Scientist: The target is a response regulatory domain-containing protein from Alphaproteobacteria: MSLPVPACPPDTELPDAIVRKTVLVIDDDITHRAVICRVADRAGFAAIGAETVEDAELLLGSHQFDCVTLDISLGARSGYDVLKALAKLGFDKPVLIVSGLDVAACRDAAEAARRLALDAVDPLQKPIDPAALRVRLDAARRRPGHIAV

The starting nanobody, numbered sequentially rather than by an antibody scheme, is: QVQLQESGGGLVQAGGSLRLSCAASGRSISDYNMGWFRKAPGKEREFVAAIIFNINFTYYADSVKGRFAFSRDNAKNTVYLQMNSLKPEDTAVYYCVAISIFTFSLNADSPGSYWGQGTQVTVSS

Backbone model:
């Protein structure tokens, strides 16, 4: 929706960053993290990446994200720790699992997330198809976060 | 490639205030998330504060929250750390860090992180 708003005040602030939904991209591979962040940015998200579980947990405790993408194989630490942290926080926005693991392992991780009452969408396997990722992100942006009891 | 130069450190009594400045050159600070870290003798480097521009959010470590205020001035290509109610435990070398706009790191060890030279803050009891 385009508002008939006058030009932004020249001296105070520009509201462009405030209106965008946010996504936390959790992936220990700098190349994959950059690709996901760029696709998310083009999909209308303000994106920020976290390399480690510790960085992700700090950001999740400090900011209310509208979506999380998660590589379940985070170096020496399991992405399952992130799923548990999300559940502990009551995170109720879409979670997209993205992994280089086989299809069964990706599905198992998504099912584990759902058992934790997280809104896990259909996962993606690496190498990431940007078009498939964009579809997932567009769908995540539209979701209201409601789950019928 | 961005270059960072800190200033404003010094000796101050407990309860006092200091304002640190970090002037950037070579690139605009708007191309980065900006942070402050500190290193005290015998301790590991500690995160202090960050402005995460991409999500329009400023985060503070619990030890400084409510006492420190991080700000930036895009026209001067400079960020600031206002430090109030200083304690002896705040004594450290304070480092300004520019971090890739798409990355957040507590250790700032990620590729594309740029560090200033540091400025000494000493809080006497």
């Amino acid at each position: 929706m385009s508002l008939p708003v006058p030009a932004c005040p020249p001296d105070t602030e520009l509201p462009d960053a405030i209106v965008r939904k946010t996504v936390l991209v959790i992936d220990d591979d700098i190349t994959h993290r950059a690709v996901i962040c760029r696709v998310a940015d083009r999909a209308g998200f303000a994106a920020i990446g976290a390399e480690t579980v510790e960085d992700a947990e700090l950001l999740l405790g400090s900011h209310q994200f509208d979506c999380v993408t998660l590589d379940i194989s985070l170096g020496a630490r399991s992405g399952y720790d992130v799923l548990k942290a999300l559940a502990k926080l009551g995170f109720d926005k879409p979670v997209l699992i993205v992994s280089g693991l086989d299809v069964a392992a990706c599905r198992d991780a998504a099912e584990a997330a759902r058992r934790l009452a997280l809104d896990a969408v259909d996962p993606l396997q690496k190498p990431i198809d940007p078009a498939a990722l964009r579809v997932r992100l567009d769908a995540a942006r539209r979701r209201p976060g409601h789950i019928a009891v | 490639q961005v270059q960072l130069q800190e200033s404003g450190g010094g000796l101050v009594q407990a309860g006092g205030s200091l304002r640190l400045s970090c002037a950037a050159s070579g690139r605009s600070i708007s191309d980065y998330n900006m942070g402050w870290f500190r290193k005290a003798p015998g301790k590991e480097r500690e995160f202090v504060a960050a402005i995460i521009f991409n999500i329009n959010f400023t985060y503070y470590a619990d030890s400084v929250k409510g006492r420190f205020a991080f700000s930036r001035d895009n026209a001067k290509n400079t960020v600031y750390l206002q430090m109030n109610s200083l304690k002896p435990e705040d004594t450290a070398v304070y480092y300004c860090v520019a971090i890739s706009i798409f990355t957040f790191s507590l250790n700032a060890d990620s590729p594309g992180s740029y560090w200033g030279q540091g400025t000494q803050v000493t809080v006497s009891s």

All structures and outcomes here are computed, and none is confirmed by experiment.

What does T103E do? The binder's T103, in CDR3, only grazes the target's R33, I48 and G49.

Colleague: It is predicted to improve binding and becomes the running best. E103 lies against the target's helical R33 and forms a salt bridge, the likely source of the gain. The pose also shifts: binder N54 reaches target A46, binder F102 reaches target D41 and A47, and binder L106 leaves target E54.

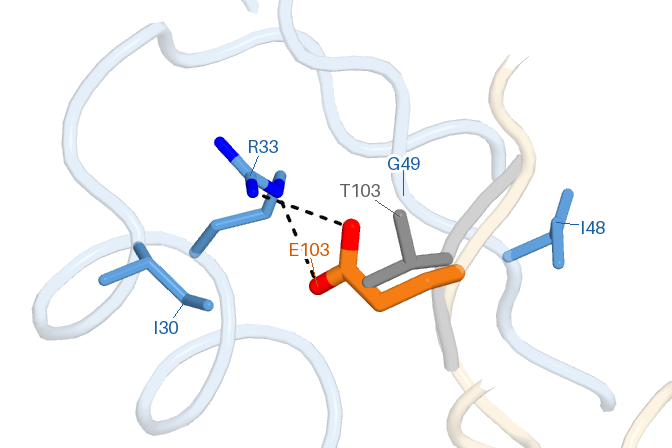
T103E beside target I30, R33, I48 and G49, with the old side chain gray, the new one orange and target residues blue. Throughout, dashed lines are the polar contacts of just the one model drawn; a bond that most other predictions lack is treated as absent in the text.

Scientist: And adding N56D+F102Y+L106T? N56 in CDR2 has no steady partner. In CDR3, F102 touches target C37, R38, D41 and A47 and hydrogen-bonds backbone to backbone with G49, while L106 touches target L58 and bonds to D55 through its backbone.

Colleague: This design is predicted to bind far better, so all three carry forward. T106 keeps the backbone bond, rests against target D55 and adds a hydrogen bond to it, plausibly because a hydroxyl suits that carboxylate. Y102 keeps the old contacts except target A47, D56 stays unengaged, and binder F104 loses target L58. No mutation can be credited alone.

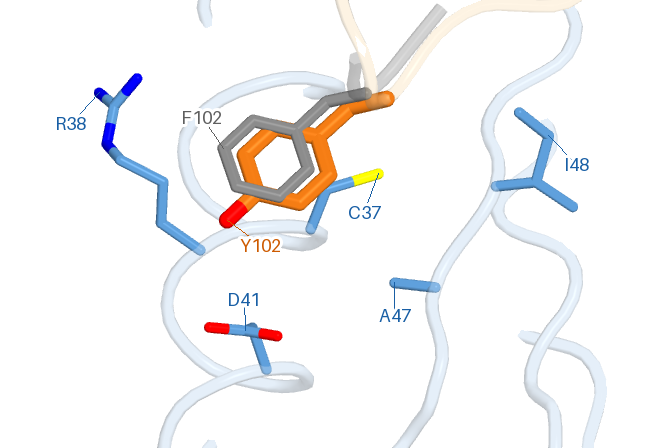
F102Y near target C37, R38 and D41, with the old binder laid onto the new pose.

Scientist: What about N54H+F57I+F104Q? In CDR2, N54 touches target A46 and bonds to A47's backbone, and F57 meets target S62. F104 in CDR3 sits against target I48, D55 and L59, pairing backbones with G49.

Colleague: It is predicted to bind far worse than the running best, and no reliable pose emerges. A polar glutamine may suit F104's largely hydrophobic surroundings poorly, though the other mutations could contribute.

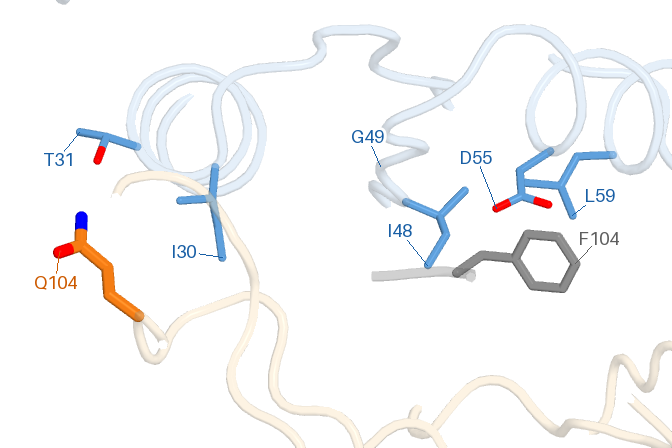
F104Q laid onto the earlier pose, near target I48, D55 and L59.

Scientist: How does N33D+T58D+F104W fare? The binder's N33 in CDR1 brushes target I48, its T58 in CDR2 has no lasting contact, and F104 occupies that site by target L59.

Colleague: These mutations are predicted to impair binding greatly. The binder's placement is uncertain, so I can only suggest that tryptophan is too bulky or the added negative charges are unfavorable.

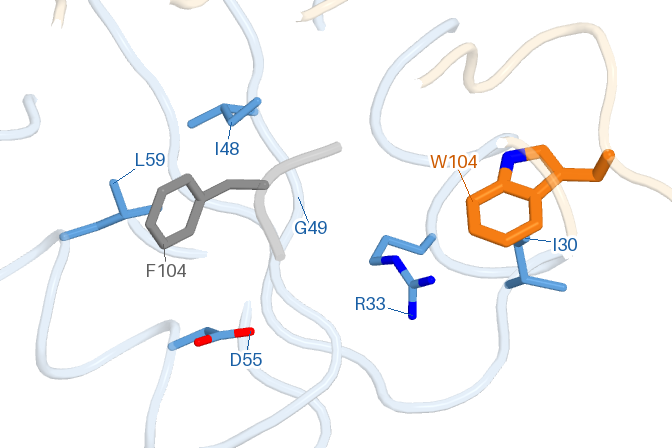
F104W overlaid on the earlier pose, near target I48, D55 and L59.

Scientist: And Y102W alone? The tyrosine rests against the target helix at C37, R38 and D41.

Colleague: Predicted binding is about the same, and the running best keeps tyrosine. Tryptophan retains those contacts and the backbone bond while also reaching target A34 and A47. This site seems to accept a larger ring without rewarding the extra contact.

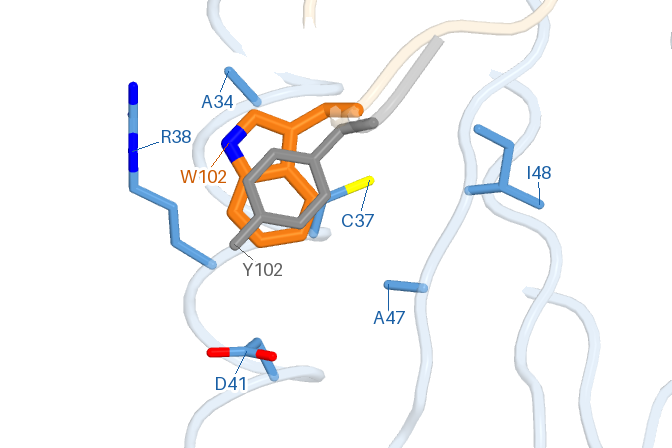
Y102W among target A34, C37, R38, D41 and A47.

Scientist: What happens with F57Y+E103R+T106S? F57 touches target S62, E103 pairs with target R33, and T106 hydrogen-bonds to target D55.

Colleague: The design is predicted to bind much worse, with no dependable pose. Arginine at 103 would replace attraction to target R33 with repulsion, a plausible cause that this combination cannot isolate.

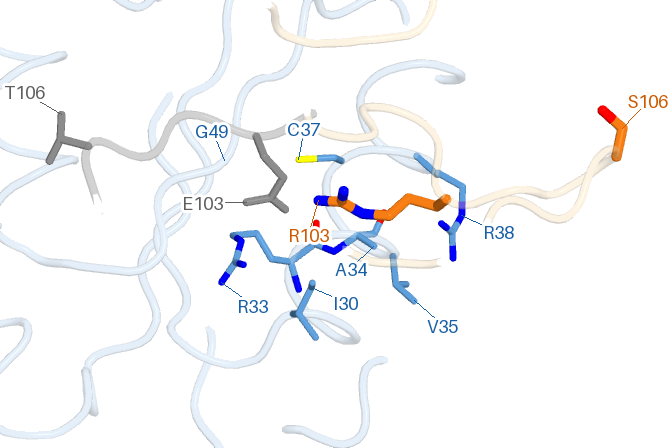
E103R and T106S laid onto the earlier pose, with target I30, R33 and A34.

Scientist: How about I52L+F57L+S110A? In CDR2, I52 contacts target I48 and F57 contacts target S62. S110 in CDR3 has no stable contact.

Colleague: This one is predicted to bind better and becomes the running best. Both leucines keep their predecessors' partners, A110 remains free, and binder P111 now meets target I30. A subtly better fit is possible, but the contacts don't show which mutation matters.

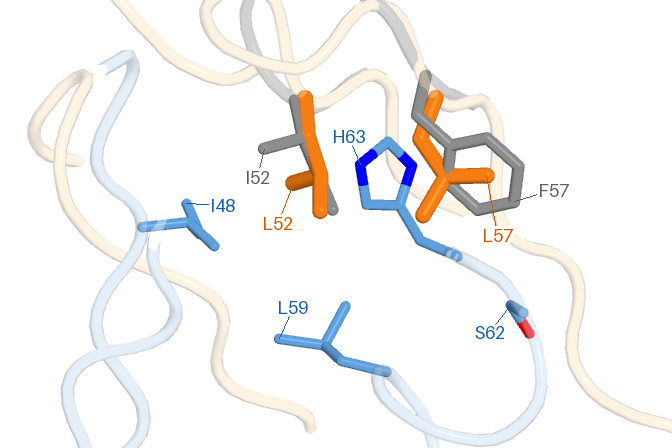
F57L and I52L with target I48, L59, S62 and H63.

Scientist: What does N54R+Y59H+Y102L do? N54 bonds to the backbone of target A47, Y59 in CDR2 leans on target L58 and S62, and Y102 covers target C37, R38 and D41.

Colleague: It is predicted to impair binding. R54 trades its backbone partner for contact with target C8 and a salt bridge to D41, but approaches the positive R20. H59 keeps target L58 and hydrogen-bonds to S62. L102 loses target R38 and D41, and P111 loses target I30. Repulsion and reduced packing may outweigh the new polar bonds.

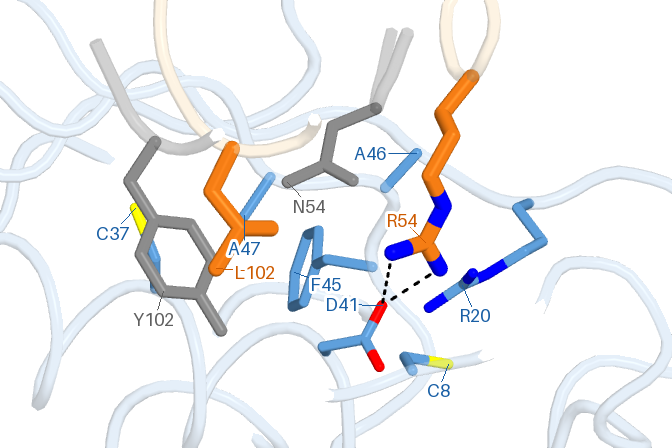
Y102L and N54R near target C8, R20, C37 and D41.

Scientist: And Y59V+Y102I+F104L? Both tyrosines have those same partners, while F104 now lies against target D55, L58 and L59.

Colleague: That design is predicted to bind far worse. V59 loses target S62, and I102 keeps only its backbone bond to target G49, although L104 retains phenylalanine's partners. Contacts elsewhere rearrange, with gains and losses. Replacing three aromatic rings with smaller side chains probably leaves the interface less well filled.

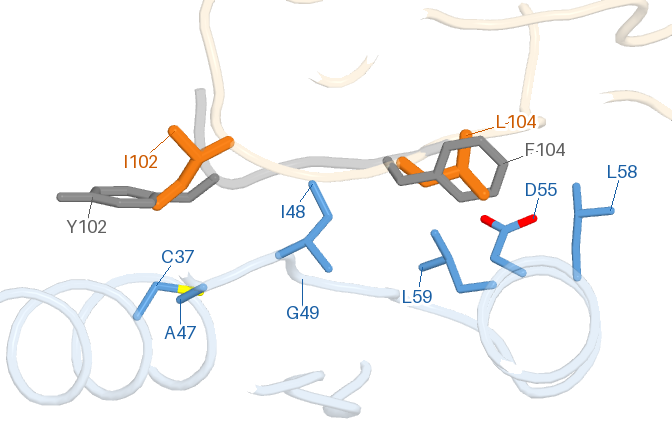
F104L and Y102I with target C37, G49, D55, L58 and L59.

Scientist: What of N54D+L57S+F104S? N54 bonds to target A47, L57 touches target S62, and F104 meets the target helix carrying D55, L58 and L59.

Colleague: Together they are predicted to impair binding severely, leaving no trustworthy pose. Two hydrophobic side chains become small, polar serines, which may remove too much nonpolar contact.

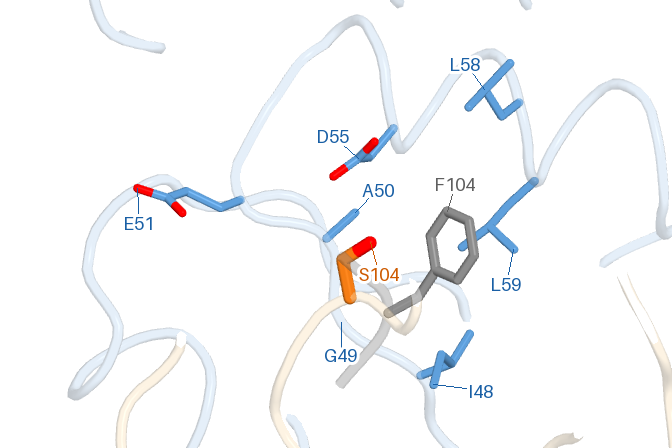
F104S overlaid on the earlier pose, near target D55, L58 and L59.

Scientist: What about F104V by itself? Besides touching that helix, F104 shares a backbone hydrogen bond with G49 on a target strand.

Colleague: This mutation alone is predicted to make binding far worse. Valine touches only target L59, and the G49 bond disappears. Binder Y59 also loses target S62, and T106 loses its packing and backbone bond with target D55. The short, branched valine apparently cannot fill the site, suggesting that the ring helps seat the surrounding interface.

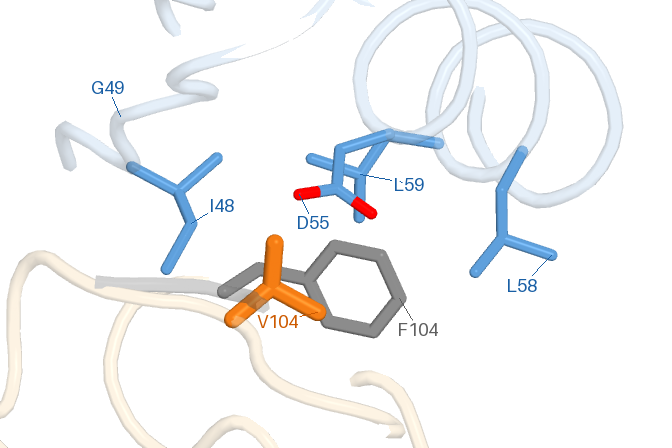
F104V beside target I48, G49, D55, L58 and L59.

Scientist: And N54Y+Y59P+F104V? That alters the same phenylalanine, plus N54, bonded to target A47, and Y59, against target L58 and S62.

Colleague: It is predicted to bind far worse than the running best, and its pose is unresolved. F104V could be enough to explain that, so little can be inferred about the other two mutations.

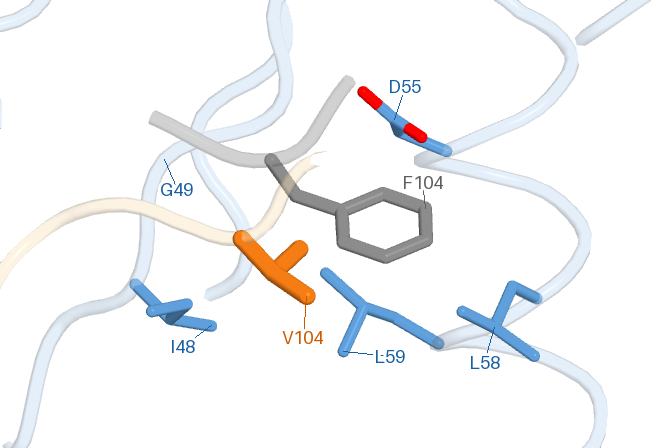
F104V in the combined design, with target I48, G49, D55, L58 and L59.

Scientist: How does L57R+Y102D+E103D compare? L57 meets target S62, Y102 lies on target C37, R38 and D41, and E103 forms the salt bridge to target R33.

Colleague: It is predicted to bind much worse, without a credible placement. Aspartate at 102 removes the ring and might repel target D41. At 103 it preserves the charge but may be too short to pair well.

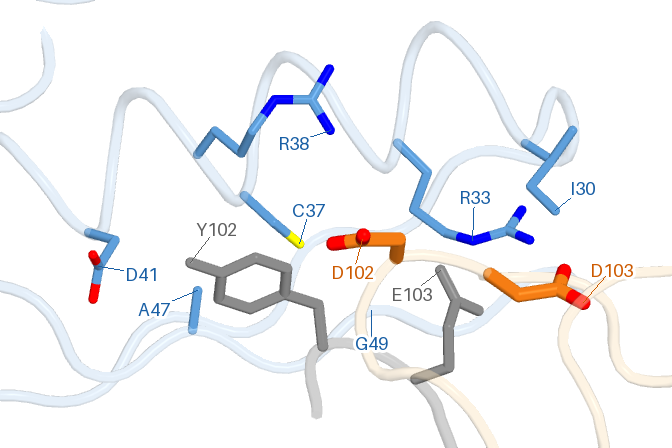
Y102D and E103D laid onto the earlier pose, near target R33, R38 and D41.

Scientist: What happens with E103H+T106K+P111M? These CDR3 residues contact target R33, D55 and I30, respectively.

Colleague: The combination is predicted to impair binding strongly. H103 hydrogen-bonds to target R33, but the salt bridge is gone. K106 touches target L58 and holds D55 only through its backbone, while M111 finds no steady partner. Each loss may contribute, and lysine forms no salt bridge despite the nearby aspartate.

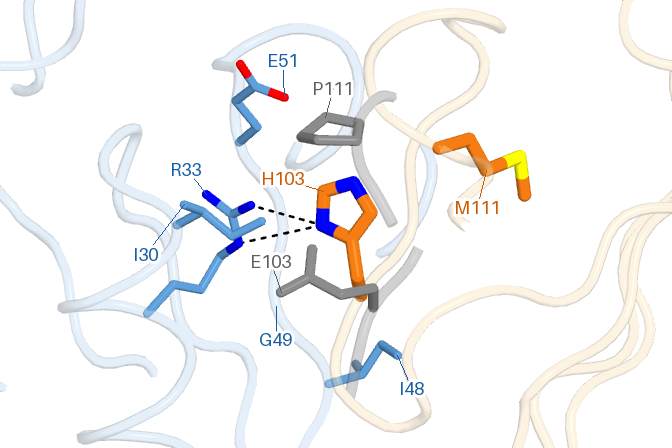
E103H and P111M with target I30, R33 and E51.

Scientist: And Y59W+E103N+F104R? Y59 touches target L58 and S62, E103 pairs with target R33, and F104 nestles against target D55, L58 and L59.

Colleague: This design is predicted to bind far worse, and its contacts cannot be assigned reliably. Likely costs are neutralizing position 103 and placing a charge beside the target's leucines.

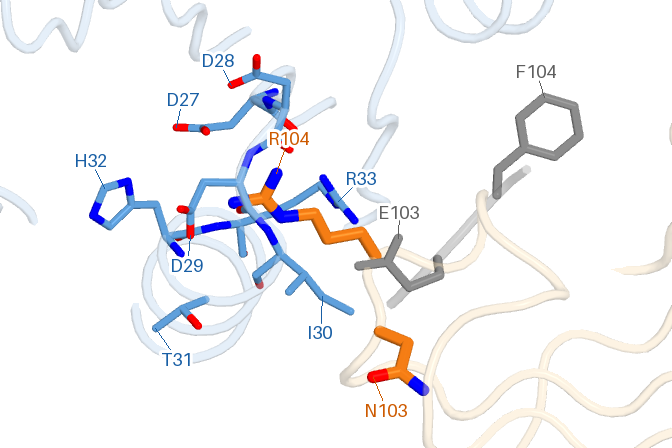
F104R and E103N overlaid on the earlier pose, with target residues D27 through R33.

Scientist: What about Y102D+F104M+S105W? Y102 and F104 rest on target helices and both bond to target G49, while S105 in CDR3 only skims target D55.

Colleague: They are predicted to impair binding greatly, with no convincing pose. Losing both rings may undermine that stretch of CDR3, though the added charge or bulky tryptophan could also interfere.

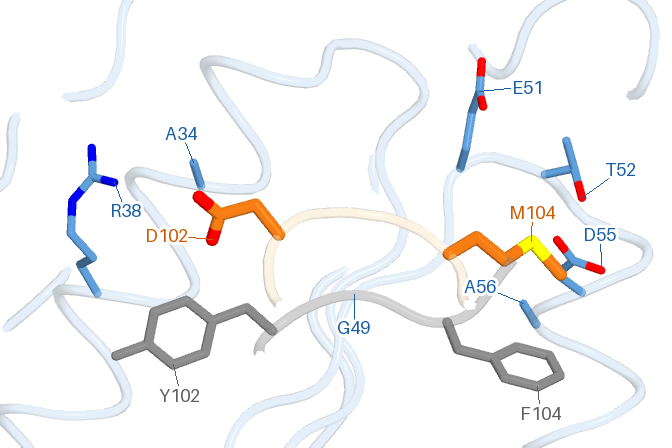
F104M and Y102D laid onto the earlier pose, with target R38, G49 and D55.

Scientist: Which design is best overall?

Colleague: The one carrying I52L+N56D+F57L+F102Y+T103E+L106T+S110A. It is predicted to bind far better than the start, with a confidently modelled interface. Its sequence is: QVQLQESGGGLVQAGGSLRLSCAASGRSISDYNMGWFRKAPGKEREFVAAILFNIDLTYYADSVKGRFAFSRDNAKNTVYLQMNSLKPEDTAVYYCVAISIYEFSTNADAPGSYWGQGTQVTVSS

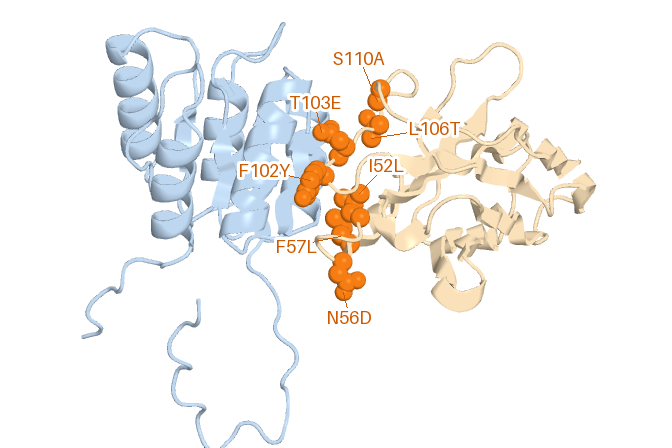
The whole final complex, with the target pale blue, the binder pale orange and side chains that differ from the start as orange spheres.

Scientist: So what does this target want from a binder?

Colleague: The predictions favor a CDR3 whose backbone bonds to target G49 at binder positions 102 and 104. Position 104 does best with phenylalanine against target D55, L58 and L59, while 102 suits an aromatic ring, with tyrosine and tryptophan about equal. Glutamate at 103 complements target R33. Threonine at 106 offers target D55 a hydrogen bond, though its benefit is not isolated, and P111 covers target I30.

In CDR2, the favored design puts hydrophobic L52 on target I48, and the unchanged I55 against target T22, A46, I48, H63 and F65. Polar N54 bonds to the backbone of target A47, L57 meets target S62, and Y59 spans target L58 and S62.

The predictions argue most directly against valine at 104. Less certainly, since those mutations come in groups, they discourage other replacements there, nonaromatic residues at 102, and giving up E103, T106, N54 or Y59.